Nanobody design against an Acidimicrobiaceae CSD domain-containing protein

The surface this nanobody covers is a patch of strands rich in aromatic side chains, bordered by charged residues and loops. It belongs to a CSD (cold-shock domain) containing protein from an Acidimicrobiaceae bacterium. All structures and binding changes here are computed by a model, not measured.

Target sequence: MSEEIGTVIWFDQKKGFGFVKVLTPDSEFLNKEVFVHYSNIEAESSFKKLYPGESVSLNVEKNPEGSDKEFSSSNIRGVLGLPLLVDNQDYIYRPIKKRKDNEVGGQEEDESTQEE

Starting nanobody: DVQLVESGGGLVQAGGSLRVSCAASGRTSRTVLMGWFRQAPGKEREFVAAIIVLLRTTYYADSVKGRFTISRDSAKNTVYLQMNSLKPEDTAVYYCAAQGYGNDIDEYDPDGYDYWGQGTQVTVSS

Predicted starting complex, target first:
């Protein structure tokens, strides 16, 4: 188990999982894309979620060969003890994915539910 | 950059069983969803079953629930659809599909799947 810092690449709020890219300098996990699950997010909010581009601290370990996931994560939290974006008292964050094909701009999504 | 190859289709009598397989190759590390769709002649492609590969959560169309089982062999990057108690209305081309991460998952919507196999024919005789 290793303490790492990374950035959230993607997180599906309804399904409750996503990936973090590890950015810790000189880490054995540097640049690895690590599975994250909502149950391991240390947030005060009842809706445990992460936002694309958010920085996080997390513990990472390598799984045995043949596993569905190359890496496991736990204790996903704000960097340096800072609150996660979901715990911001003054703002609600609503990510909108940029279009690639010149379609009409993105729509805000309902963030009220998570699935197991 | 992900290739999907179905196998195991064939002719089977009503009430029988058949297992179809979907082998994934290429850049599979970012695949989060694999599913099965089917298309009968003159009909739209319809959802059959899906699995969120990293959670092992499964989903089924109502018409196949209790009869079909989706499963995965992670070591082989292969998804199976075990089809029991087959009916003539199950006759279709069965397509394997997969979604990489980056977009919201909607397991029922074929437009959400990025990669598709060429399909395998399943024919259920009465």

Numbering runs sequentially along each chain, without an antibody scheme. The target's strands present I9, W10, D12, F17, F19, E33, F35 and H37, and its loops add K15, G66, D68, K69 and K97. Each round mutates the binder's current lead, the best design so far, beginning with the starting nanobody.

Round 1. The mutation is I105→A in CDR3. The isoleucine rests against target W10, D12, K15 and F17, and its backbone hydrogen-bonds to D12. If this variant were built, would it beat the current lead at binding? Result: Probably not; it is predicted to fall far short. The model finds no reliable placement for the binder. Alanine keeps the backbone groups but little of the side chain, so the lost hydrophobic bulk is the likely cause.

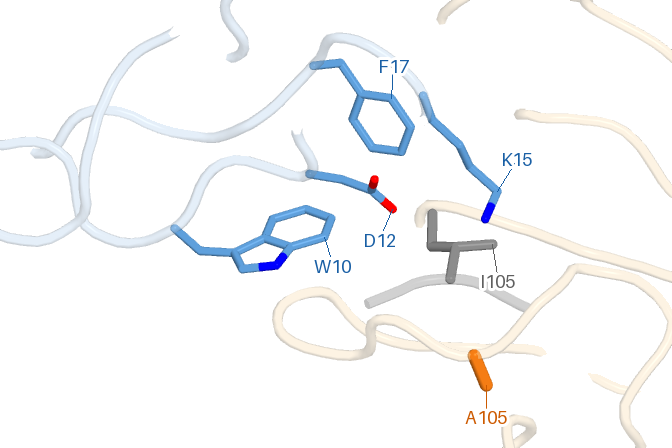
I105→A beside target W10, D12, K15 and F17, with the old side chain gray, the new one orange and target residues blue. Dashes in these pictures mark polar contacts in a single prediction; the description keeps to bonds found in a majority of the models.

Round 2. G102→Q changes a CDR3 glycine whose backbone hydrogen-bonds to target K97. Is the variant affinity-enhancing, affinity-reducing or neutral? Result: Affinity-reducing, by prediction. The glutamine's backbone bonds to target W10 instead of K97. Glycine can adopt conformations and fit spaces that other residues cannot, so adding a side chain may shift the loop.

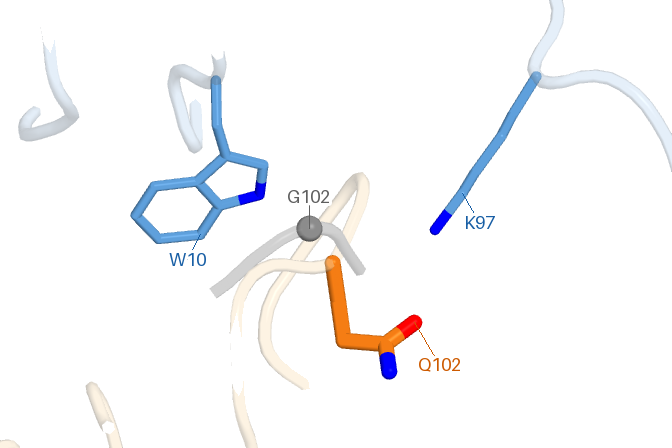
G102→Q with target W10 and K97.

Round 3. Y101→W replaces a CDR3 tyrosine that lies against target I9, W10 and F19 and hydrogen-bonds to E33. Compared with the current lead, does binding improve? Result: No, predicted binding is on a par, and the tyrosine stays. Tryptophan touches all four residues but makes no hydrogen bond to E33. A broad aromatic face seems to matter more here than the hydroxyl.

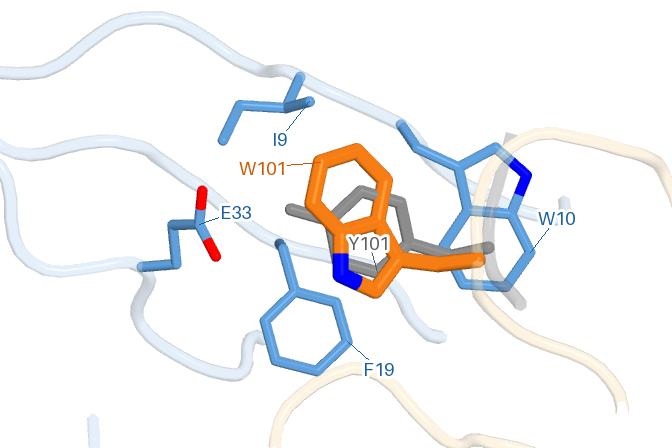
Y101→W with target I9, W10, F19 and E33.

Round 4. N103→I alters a CDR3 asparagine that hydrogen-bonds to target K97. Would this variant outdo the current lead? Result: Probably not; it is expected to bind far more weakly. Isoleucine only grazes target W10, F11, D12, P52 and P95, and the backbone bond from binder G102 to K97 also disappears. The loop apparently gives up its polar links to the lysine without gaining firm hydrophobic contact.

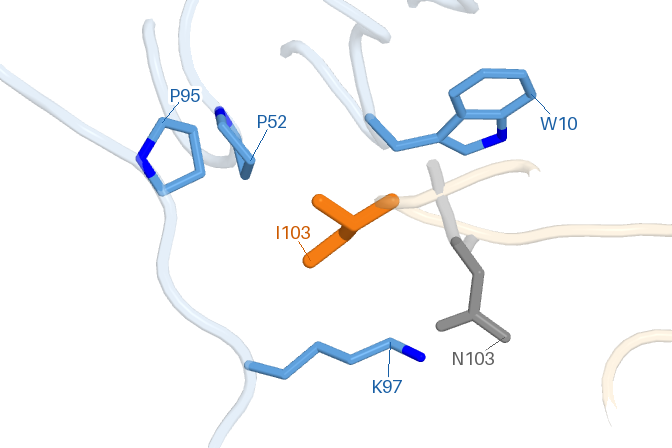
N103→I with target W10, P52, P95 and K97.

Round 5. Y101→D returns to the tyrosine that covers target I9, W10 and F19 and bonds to E33. Does it raise affinity, lower it or leave it unchanged? Result: It sharply lowers predicted affinity, and no dependable complex emerges. Aspartate removes the ring and would bring a negative charge near both hydrophobic residues and the acidic E33. Together with the tolerance for tryptophan, this suggests a site suited to a large, uncharged aromatic.

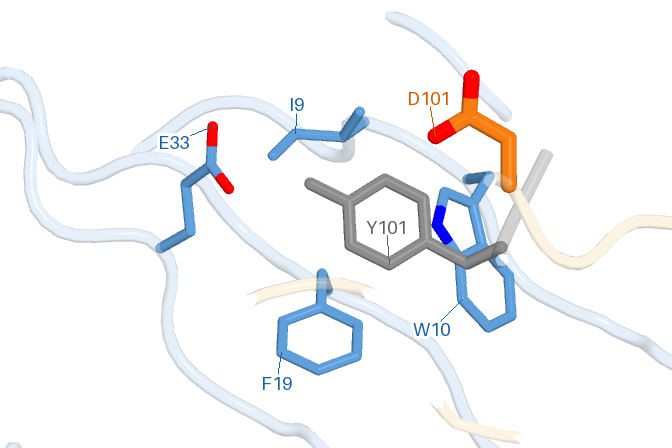
Y101→D with target I9, W10, F19 and E33.

Round 6. G100→D changes a CDR3 glycine with no consistent target contact. Is binding better than the current lead's? Result: Yes, predicted binding improves, and this variant becomes the current lead. The aspartate has no consistent contact either, so the contacts do not explain the gain. One possibility is that replacing a flexible glycine steadies the loop that presents binder Y101.

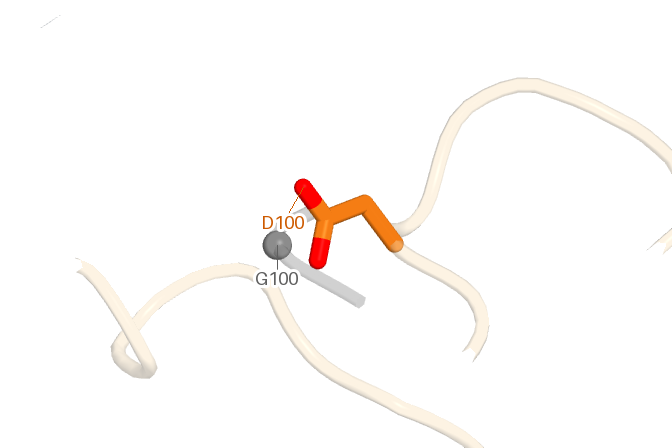
G100→D, with no target residue close enough to be drawn.

Round 7. D111→G replaces a CDR3 aspartate that makes no lasting contact with the target. Once built, would it bind better than the current lead? Result: Probably not; the model puts them about even, so the mutation is dropped. The glycine also stays clear of the target, and this side chain appears to contribute little.

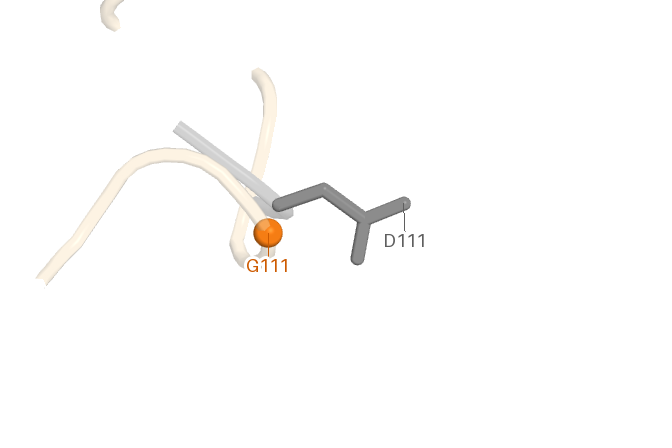
D111→G, with no target residue near enough to appear.

Round 8. L54→F changes a CDR2 leucine that nestles against target F19, F35, D68 and K69, with a backbone hydrogen bond to K69. Is it affinity-enhancing, affinity-reducing or neutral? Result: Neutral in the prediction, and the leucine stays. Phenylalanine keeps the same partners and the bond. Binder V53 comes to rest against target D68, while binder S74 loses its packing there. The site seems to accept a larger hydrophobic group without rewarding it.

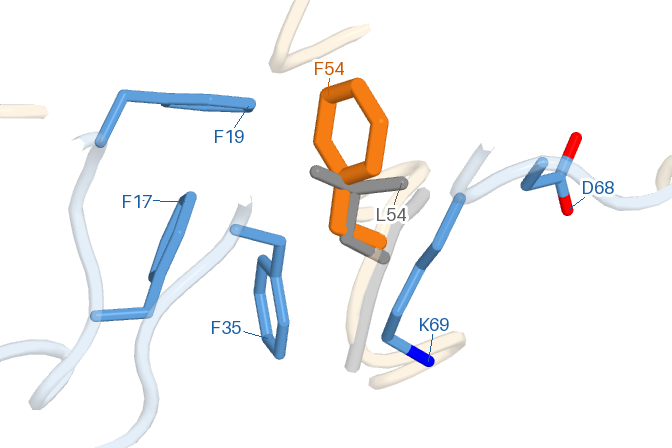
L54→F with target F17, F19, F35, D68 and K69.

Round 9. L55→V shortens a CDR2 leucine that sits against target F17 and F35. Does this version improve on the current lead? Result: No, computed binding declines. Valine retains F35 but loses F17. Being one carbon shorter, it probably cannot span the two rings.

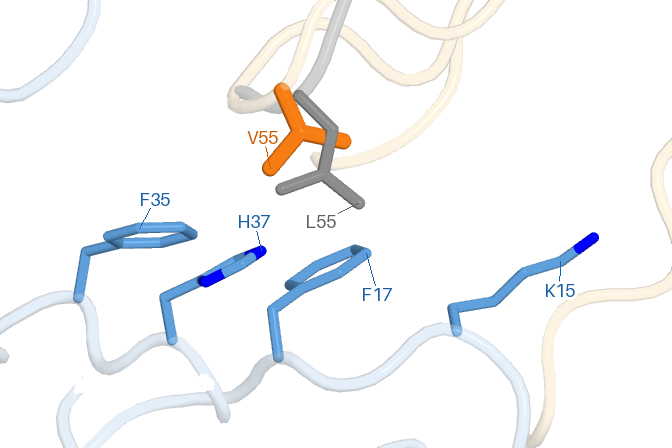
L55→V with target K15, F17, F35 and H37.

Round 10. G102→R revisits the glycine whose backbone bonds to target K97. Would this variant bind more tightly than the current lead? Result: Probably not; it is predicted to be far weaker, with no trustworthy binding arrangement. Glutamine and arginine both do worse than glycine, which suggests little tolerance for a long side chain. Arginine's positive charge near K97 may add to the cost.

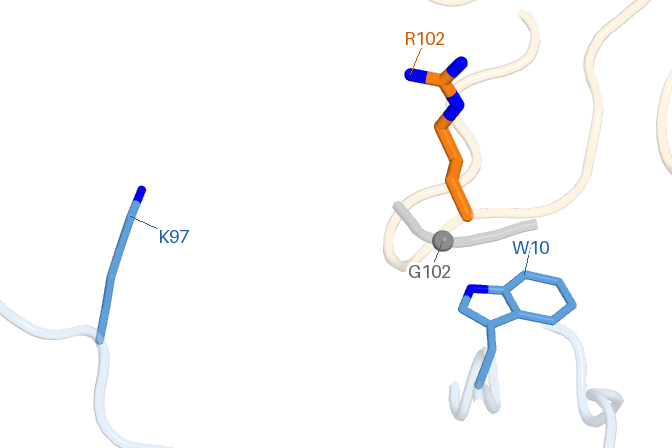
G102→R with target W10 and K97.

Round 11. V32→W enlarges a CDR1 valine that touches target W10 and F17. How should its effect on affinity be classified? Result: As strongly affinity-reducing in the model, which cannot settle on a bound position. Valine already reaches both rings, and the much larger indole probably crowds them and the neighbouring binder loops.

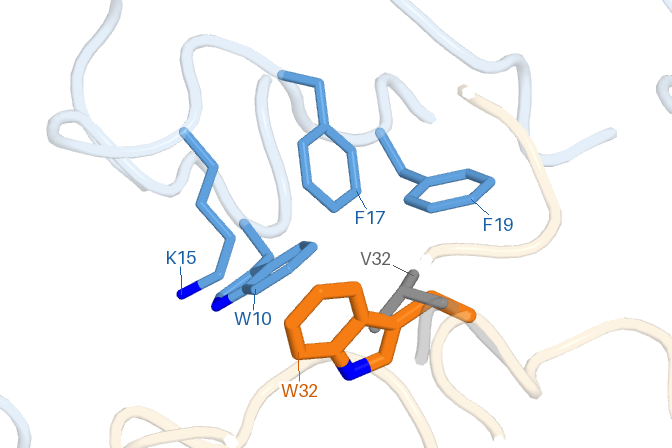
V32→W with target W10, K15, F17 and F19.

Round 12. L54→P replaces the CDR2 leucine that contacts target F19, F35, D68 and K69 and bonds to K69 through its backbone. Is binding improved over the current lead? Result: Yes, predicted binding improves, and this becomes the current lead, with D100 retained. Proline touches target F17, F35 and K69, giving up F19, D68 and the hydrogen bond. Binder V32 now reaches F19, and binder V53 and R72 settle against D68, while S74 loses its packing there. Proline's compact ring restricts the backbone and may hold CDR2 in a shape that seats its neighbours better.

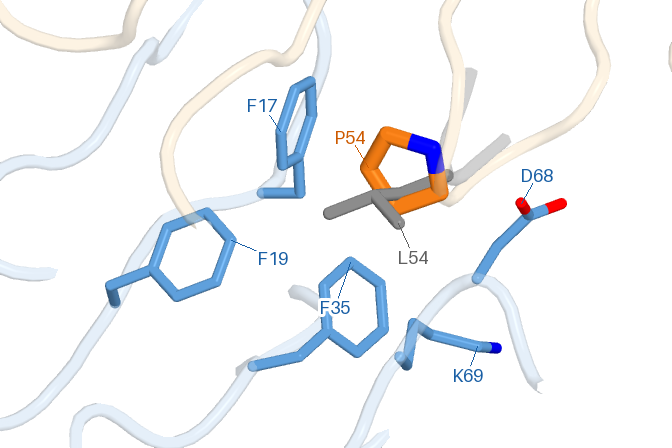
L54→P with target F17, F19, F35, D68 and K69.

Round 13. V53→R changes the CDR2 valine that now leans on target D68. If made, would the variant surpass the current lead? Result: Probably not; its modelled binding is far poorer. Arginine could in principle pair with aspartate, but here it only brushes D68, and binder V32 loses contact with target W10. The long side chain probably disturbs the fit of adjacent loops, and binder R56 and R72 already supply D68 with positive partners.

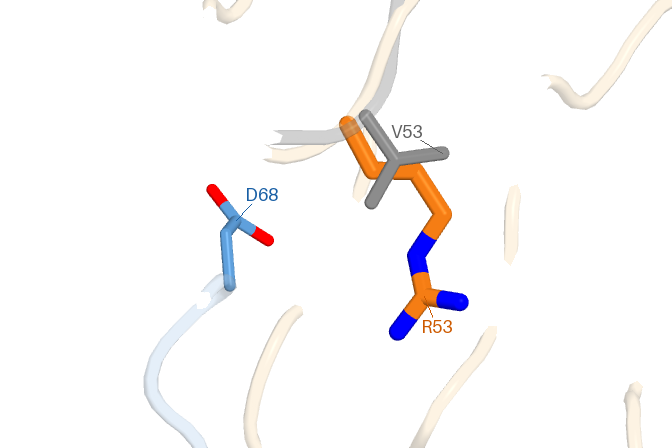
V53→R with target D68.

Round 14. P54→I replaces the CDR2 proline that meets target F17, F35 and K69. Does it enhance affinity, reduce it or make no difference? Result: It reduces predicted affinity. Isoleucine keeps those partners and adds F19, and binder S74 regains its packing against target D68, but V53 and R72 lose theirs. Since leucine and phenylalanine are about equal here and isoleucine trails proline, loop shape seems to count for more than hydrophobic bulk.

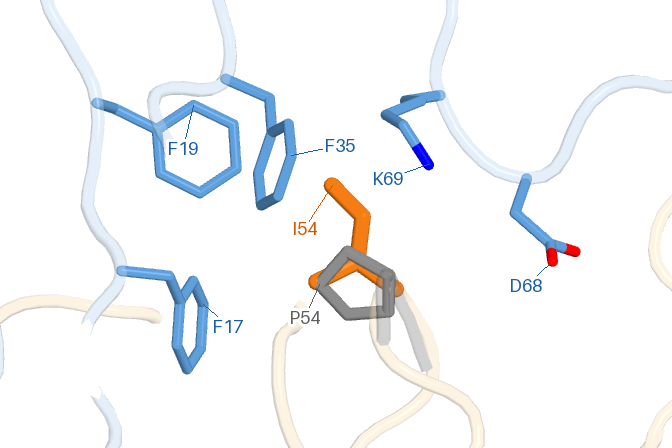
P54→I with target F17, F19, F35, D68 and K69.

Round 15. D104→R reverses the charge of a CDR3 aspartate lying near the similarly charged target D12. Does binding improve relative to the current lead? Result: No, it is predicted to be about the same, and the aspartate stays. Arginine removes the like-charge pairing and hydrogen-bonds to the backbone of target D110. That residue lies in an acidic, probably flexible tail, so the bond may be worth little, and the original repulsion may be mild.

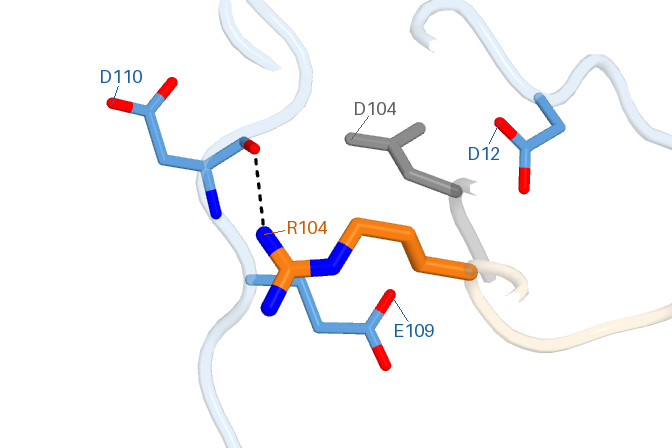
D104→R with target D12, E109 and D110.

The best design overall is G100→D/L54→P, from round 12. It is predicted to bind far better than the starting nanobody, and its interface is modelled with confidence.

Final nanobody: DVQLVESGGGLVQAGGSLRVSCAASGRTSRTVLMGWFRQAPGKEREFVAAIIVPLRTTYYADSVKGRFTISRDSAKNTVYLQMNSLKPEDTAVYYCAAQDYGNDIDEYDPDGYDYWGQGTQVTVSS

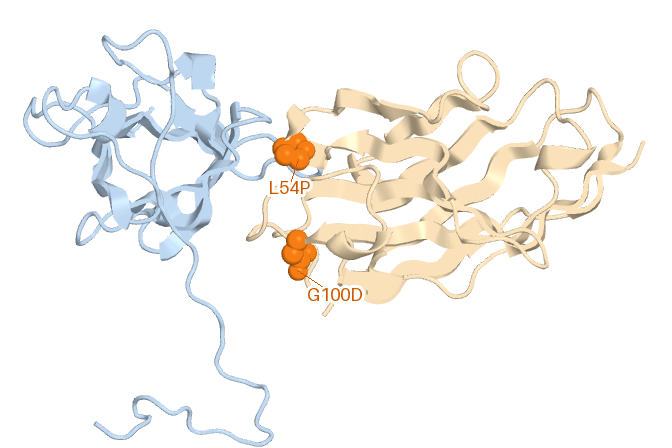
The whole final complex, with the target pale blue, the binder pale orange and side chains that differ from the start as orange spheres.

What does this target want from a binder? The predictions favor well-fitted hydrophobic cover for its W10, F17, F19 and F35. On the binder, that means isoleucine's bulk at 105, an aromatic tyrosine or tryptophan at 101, leucine's reach at 55 and a small valine at 32. They also favor proline at 54, valine at 53 and aspartate at 100, although the last has no direct contact to explain it.

At the polar rim, the predictions favor G102 and N103, which both bond to target K97. The final model also keeps salt bridges from binder R30 to target E33, R56 and R72 to D68, and E107 to K15, though no round mutates these binder residues. Binder positions 104 and 111 tolerate the replacements tried.

The changes to avoid, on these predictions, are shrinking binder 105 or 55, putting an acid at 101, replacing N103 with a hydrophobic residue, and adding large side chains at 32, 53 or 102.